# A nanobody interface on Trichinella actin-1-like protein

The nanobody covered a largely helical surface of actin-1-like protein from Trichinella, where acidic and aromatic side chains lay between flanking loops. All structures and binding outcomes described here were computed rather than measured.

Target sequence: MDPDSTRPVVIDNGSGVLKAGFAGDDAPISVFPSIIGRPRYQGVLIGMAEKSSYVGDEAQNMRGLLTLKYPIEHGIVTNWDDMELLWHHTFYNEMRVAPPFVCD

Starting nanobody: QVQLQESGGGLVQAGGSLRLSCVASGRTLSGYHMVWFRQAPGKERKFVAAIYRDSPEYAESVKGRFTISRDNAKNTVHLQMNSLKPEDTAVYYCHSHSLRLNEQYWGKGTQVTVSS

Folding the sequences together gives this model.
Amino acid sequence: MDPDSTRPVVIDNGSGVLKAGFAGDDAPISVFPSIIGRPRYQGVLIGMAEKSSYVGDEAQNMRGLLTLKYPIEHGIVTNWDDMELLWHHTFYNEMRVAPPFVCD
Amino acid sequence: QVQLQESGGGLVQAGGSLRLSCVASGRTLSGYHMVWFRQAPGKERKFVAAIYRDSPEYAESVKGRFTISRDNAKNTVHLQMNSLKPEDTAVYYCHSHSLRLNEQYWGKGTQVTVSS
């Protein structure tokens, strides 16, 4: 990672709503539902691209066709695969930045 | 020892296509985020595309032209690059990470050059 191009990222992993932004900003740049949606059966969605999972607002907007899961309940991660998917959406779709990592 | 090896780069005329591959060895990365970055000379490394499970994400500048995919059986991720432009010229790096495990790995890169 180029440290001069990476601003510190702040993520509030709420059970119902995730908020993401950069340190030093006065407001988050993205706020969306902390949900993962998966199609109820294969081929249920006819369209440009049927995905295996949907995150946040997209999942909420399509909720009638999806089984919804909450990766965080009462502040506790319920499924780490779903949590990784939530972070994937946050970093690469909402924030458009790579996650910061500690190099050992 | 985890290693990422890119291939498929080269010289192509604008409007052409290339398919990049990244093969992982040393560990199965099926539960990892697989990401492509690119870096033009003298520029910052920039996000191109990422995939977790079957969920791809793209930088706006490549959306509709590039397609990321993965083959977990072969521990390989691909980047299909269509309608290439001179501004796509860069070294393309394969990157793998897991946020839960706080792990990341980088490949050595493959050069893509798009001529006018």

Residues are numbered sequentially along each chain, without an antibody numbering scheme. Each trial changed the binder and was compared with the reference, the best design so far, initially the starting nanobody.

## The face of the central helix

In trial 1, changing His33 to Gly and Arg100 to Asn made the nanobody bind worse in the prediction. His33, in CDR1, had packed against and hydrogen-bonded to target Glu84 and His88, while Arg100, in CDR3, had rested on target Trp80 and bonded to Glu84 through its backbone. The smaller replacements plausibly left these surfaces uncovered, but the variant could not be reliably placed.

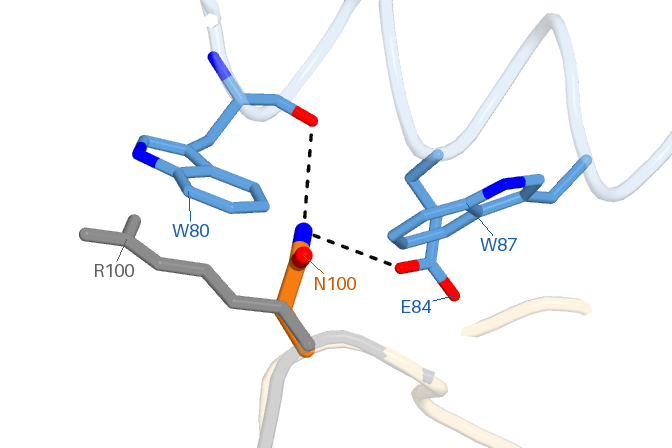
Arg100 to Asn near target Trp80, Glu84 and Trp87, with the old side chain gray, the new one orange and target residues blue. These views use one predicted model apiece and draw its polar contacts as dashes; only those that persist from model to model count as bonds in the text.

The binder bearing Tyr52 to Phe and Glu57 to Leu, both in CDR2, was predicted in trial 2 to stick less well than the reference. Tyr52 had lain along target Asp81, Glu84, Leu85 and His88, hydrogen-bonding to Asp81. Glu57 had touched target Tyr92 and bonded to Asn93. Neither replacement could form side-chain hydrogen bonds, although an uncertain pose left the cause open.

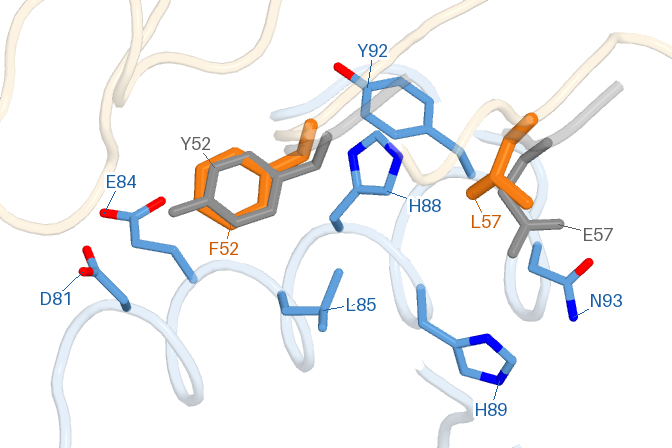
Tyr52 to Phe and Glu57 to Leu near target Asp81, His88, Tyr92 and Asn93.

In trial 3, Tyr52 to Leu with Leu99 to His had a neutral influence on predicted binding. Leu52 lost target Asp81 but still covered Glu84, Leu85 and His88. In CDR3, His99 kept the backbone bond to target Glu84 and the packing on Trp87 and Phe91, exchanging Pro99 for Glu84 and Phe101. Both sites apparently accepted other shapes, and the reference stood.

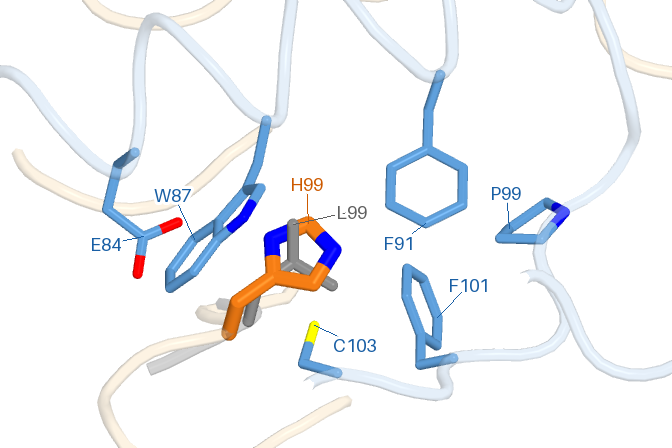
Leu99 to His among target Glu84, Trp87, Phe91 and Phe101.

In the His33 to Tyr and Glu57 to Asp variant of trial 4, the modelled interaction was greatly weakened. No dependable pose emerged. A larger ring may have disrupted the bonds His33 had made to target Glu84 and His88, but the shorter acid at binder position 57 could also have contributed.

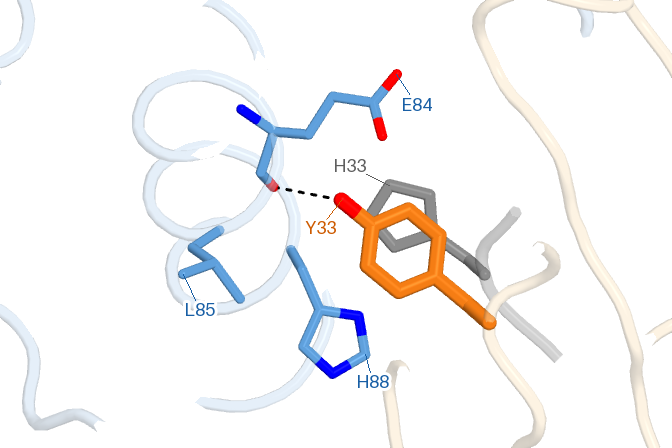
His33 to Tyr beside target Glu84, Leu85 and His88.

## The edges of the helical face

For Ser98 to Phe and Asn102 to Leu in trial 5, the binding outlook was likely neutral. Phe98 replaced a hydrogen bond to target Glu84 with packing, and Leu102 settled against target Phe101, which the asparagine had only grazed. Binder Tyr52 shifted its hydrogen bond to the backbone of target Asp81. Added nonpolar contact may have offset the lost serine bond, and neither change was kept.

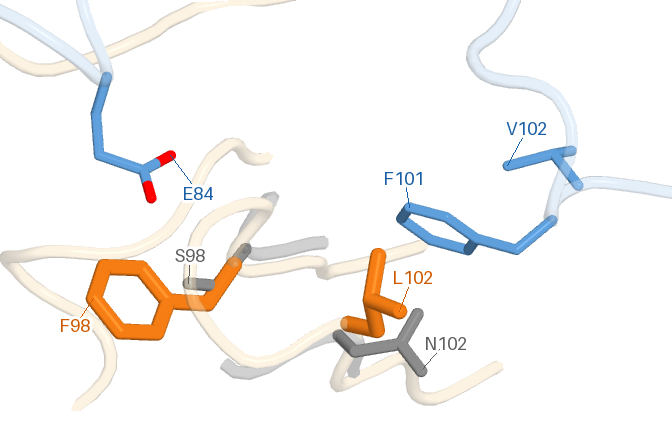
Ser98 to Phe and Asn102 to Leu near target Glu84, Phe101 and Val102.

In trial 6, Glu57 to Asp and His97 to Asn left the binder attaching no differently in the model, and the reference stood. Asp57 retained the bond to target Asn93 and added one to His88. In CDR3, Asn97 still bonded to target Tyr92 and touched Phe101, but no longer packed on Tyr92 or Pro99. The preserved polar links perhaps made the smaller side chains tolerable.

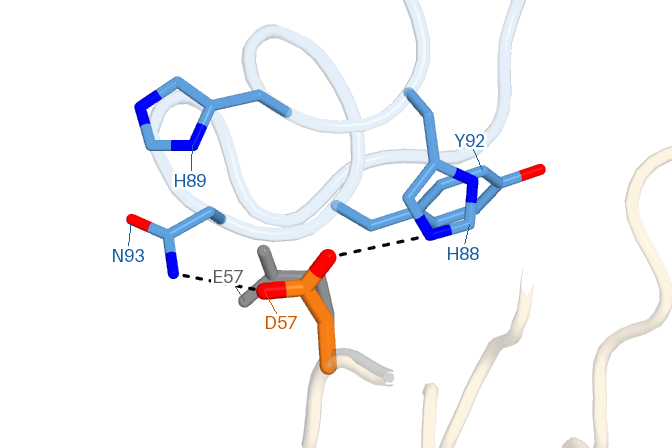
Glu57 to Asp beside target His88, Tyr92 and Asn93.

With Ile51 to Thr and Gln104 to Tyr, the binder of trial 7 was expected to hold the target less well than the reference. Ile51, in CDR2, had scarcely reached target His88, whereas Gln104, in CDR3, had lain against target Phe101. The new pose was too uncertain for contacts to explain the decline.

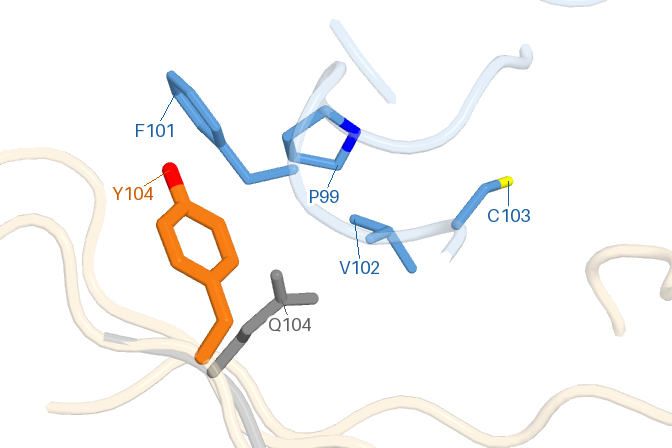
Gln104 to Tyr near target Pro99, Phe101 and Val102.

Tyr52 to Phe and Arg53 to Ala, in trial 8, neither favored nor disfavored predicted binding and were not retained. Phe52 preserved the tyrosine's packing without its hydrogen bond to target Asp81, and Ala53 gave up a salt bridge to the same residue. These polar links thus seemed dispensable, pointing to Glu57 to Leu as the likelier liability in trial 2.

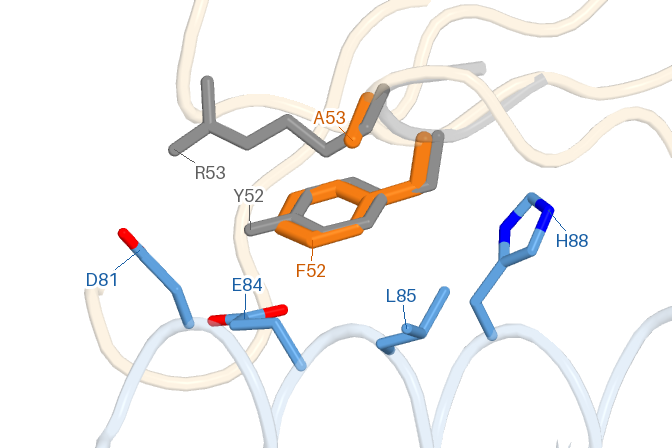
Tyr52 to Phe and Arg53 to Ala near target Asp81, Glu84, Leu85 and His88.

## The flanking loops and aromatic patch

In trial 9, with Ser55 to His and Ser98 to Lys, the computed interaction was strengthened, and this variant became the reference. His55, in CDR2, kept the serine's bonds to target Ser53 and His88, added one to the Ser53 backbone and packed on Leu85. Lys98 lost the bond to target Glu84, and binder His97 its bond to target Tyr92. Bridging the target's loop and helix may have helped, although the lysine's charge could also have suited this acidic surface.

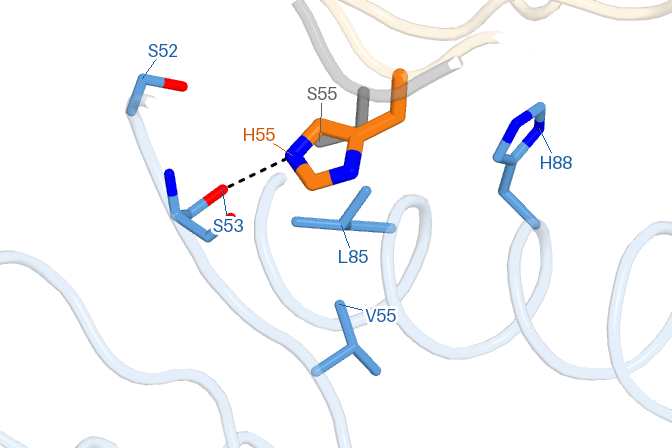
Ser55 to His among target Ser52, Ser53, Leu85 and His88.

The binding outlook for Leu99 to Ile and Asn102 to Arg, in trial 10, was likely positive, and both changes were carried forward. Ile99 kept the leucine's contacts and also reached target Phe101, which Arg102, like the asparagine, only brushed. Binder His97 regained its bond to target Tyr92 and packed on Tyr92 and Val102. CDR3 seemed better seated, though neither change could be credited alone.

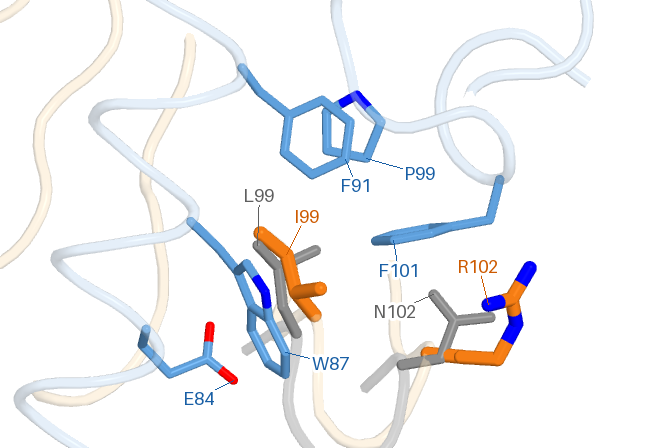
Leu99 to Ile and Asn102 to Arg near target Trp87, Phe91, Pro99 and Phe101.

In trial 11, Tyr58 to Gln and Lys98 to Trp made the nanobody bind far worse in the prediction. Gln58, in CDR2, lost the tyrosine's faint contact with target Arg96, and Trp98 hardly met target Glu84. Binder Phe37 and His95 left target Val102, and His97 lost its bond to Tyr92. The damage may therefore have been indirect, since phenylalanine at position 98 had been tolerated earlier.

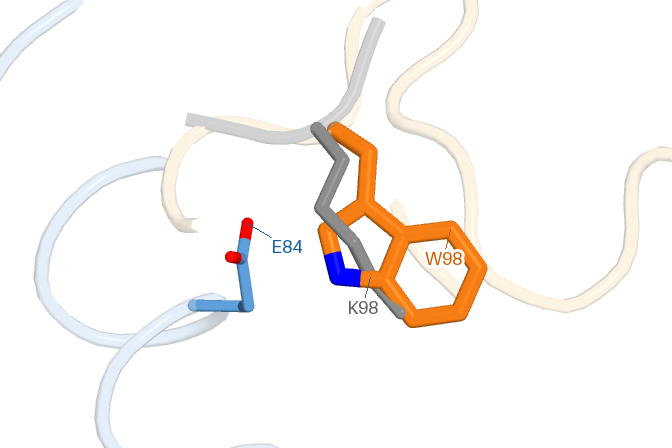
Lys98 to Trp beside target Glu84.

The binder bearing Arg53 to Tyr and Glu57 to Leu was modelled in trial 12 as sticking far less well than the reference. Arg53 had by then formed a salt bridge with target Asp82, despite lying near the like-charged Arg38, whereas Tyr53 merely skimmed Asp81. Leu57 kept its packing but could not bond to target Asn93. Since Arg53 had been expendable in trial 8, suspicion again fell on the leucine, though the tyrosine was not cleared.

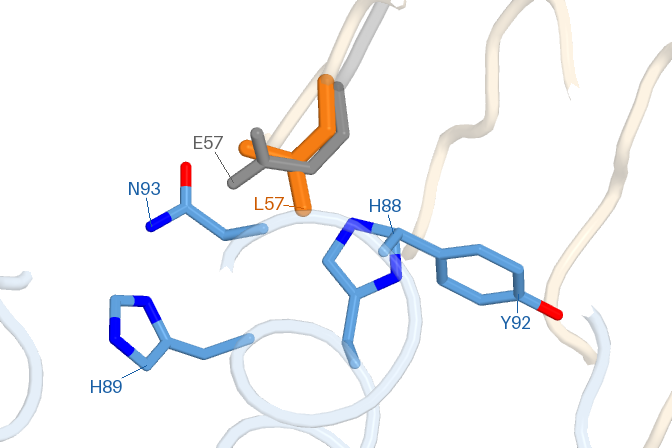
Glu57 to Leu beside target His88, Tyr92 and Asn93.

In trial 13, Tyr52 to Phe with Glu57 to Gln disfavored predicted binding. Phe52 kept its packing but lost the bond to the backbone of target Asp81. Gln57 still bonded to target Asn93 but no longer touched His88. Given the earlier tolerance of Phe52, the negative charge at binder position 57, near target Arg96, may have mattered beyond hydrogen bonding.

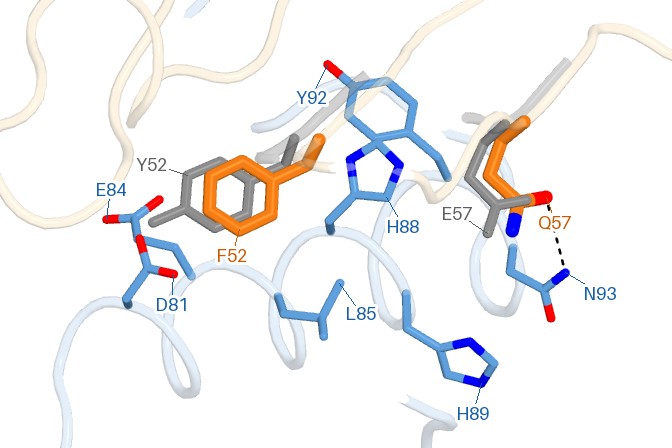
Tyr52 to Phe and Glu57 to Gln near target Asp81, His88, Tyr92 and Asn93.

## The helix and its adjoining loop

In the Tyr52 to Lys and His95 to Val variant of trial 14, the predicted interaction was severely weakened, and no trustworthy pose was found. A charged lysine may have been a poor cover for target Leu85 and His88, where phenylalanine and leucine had fitted. The valine, in CDR3, may also have forfeited the histidine's contact with target Val102.

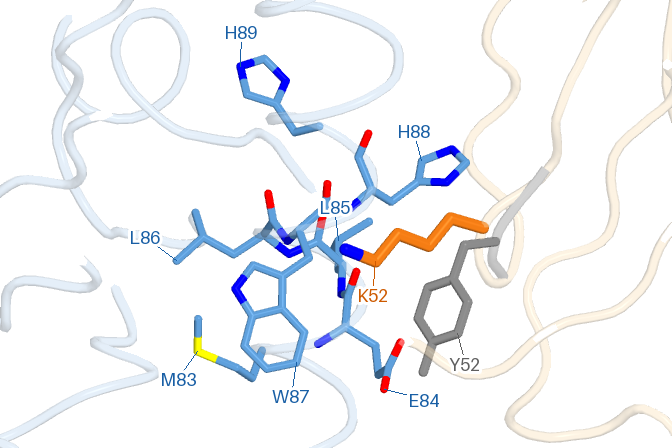
Tyr52 to Lys, laid onto the earlier design's pose, near target Glu84, Leu85 and His88.

For Ala50 to Val and Leu101 to Ser in trial 15, the binding outlook was likely positive, and the pair entered the reference. Val50, in CDR2, extended the alanine's packing on target Tyr92 to His88, plausibly filling space between the rings. Binder position 101, in CDR3, made no lasting contact before or after, although an effect on loop shape could not be excluded.

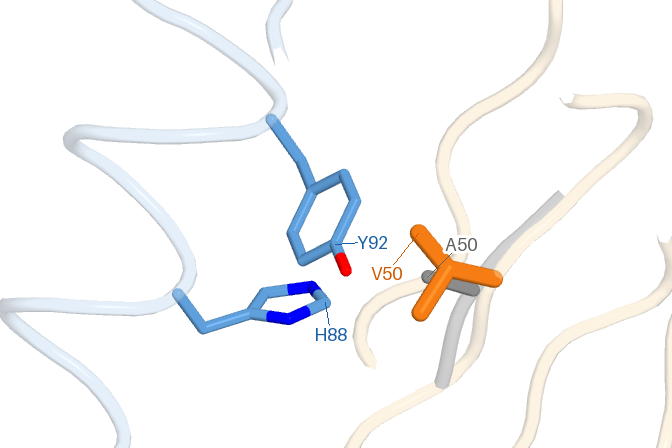
Ala50 to Val beside target His88 and Tyr92.

In trial 16, Glu57 to Asp and Arg100 to Met made the modelled binding far worse. Asp57 kept the bond to target Asn93 and the salt bridge that Glu57 now formed with Arg96, losing only packing on Asn93. Met100 retained the arginine's contacts and added target Trp87. These contacts did not explain the decline, though losing a positive charge near the acidic helix might have contributed.

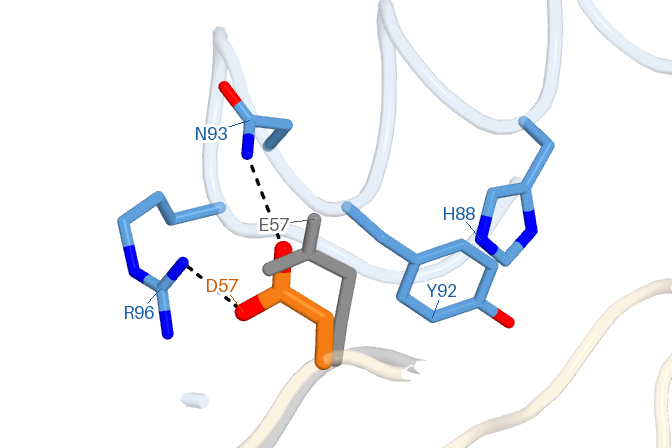
Glu57 to Asp near target Tyr92, Asn93 and Arg96.

The binder of trial 17, bearing Ile99 to Met and Gln104 to Met, was predicted to stick about as well as the reference, which was retained. Met99 additionally reached target Tyr92 and Phe101, while Met104 still touched Phe101 but lost the glutamine's bond to its backbone. The gain and loss may have cancelled.

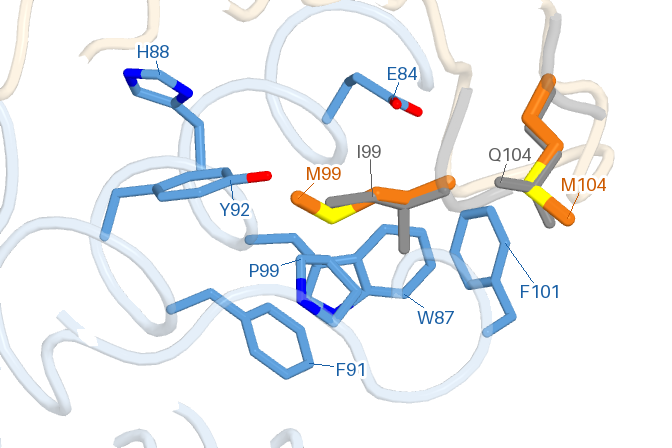
Ile99 to Met and Gln104 to Met near target Trp87, Phe91, Tyr92 and Phe101.

## What the target wanted from a binder

The best design came from trial 15 and was predicted to bind far better than the start, with a confidently modelled interface. It carried Ala50 to Val, Ser55 to His, Ser98 to Lys, Leu99 to Ile, Leu101 to Ser and Asn102 to Arg.

Final nanobody: QVQLQESGGGLVQAGGSLRLSCVASGRTLSGYHMVWFRQAPGKERKFVAVIYRDHPEYAESVKGRFTISRDNAKNTVHLQMNSLKPEDTAVYYCHSHKIRSREQYWGKGTQVTVSS

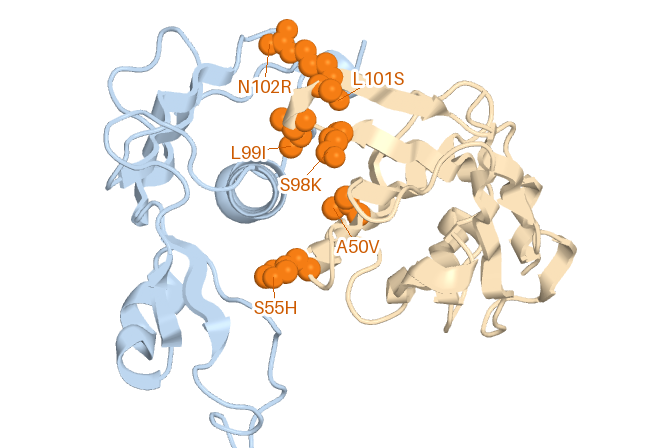
The final complex, with the target pale blue, the binder pale orange and side chains differing from the start as orange spheres.

Because changes came in pairs, preferences at single positions remained inferences. Along the target helix, the predictions favored binder His33 bonding to Glu84 and His88, an uncharged ring or leucine at position 52 over Leu85, and a compact valine at 50 against His88 and Tyr92. At the flanks, they favored His55 reaching target Ser53, and an acid, preferably glutamate, at 57 beside target Asn93 and Arg96.

In CDR3, they favored a hydrogen-bonding side chain at 97 for target Tyr92, a hydrophobic one such as isoleucine at 99 for target Trp87 and Phe91, and arginine at 100 over target Trp80. They counselled against replacing binder His33 or Arg100, neutralizing position 57, or placing lysine at 52 or tryptophan at 98. Extra nonpolar contact did not by itself ensure better predicted binding.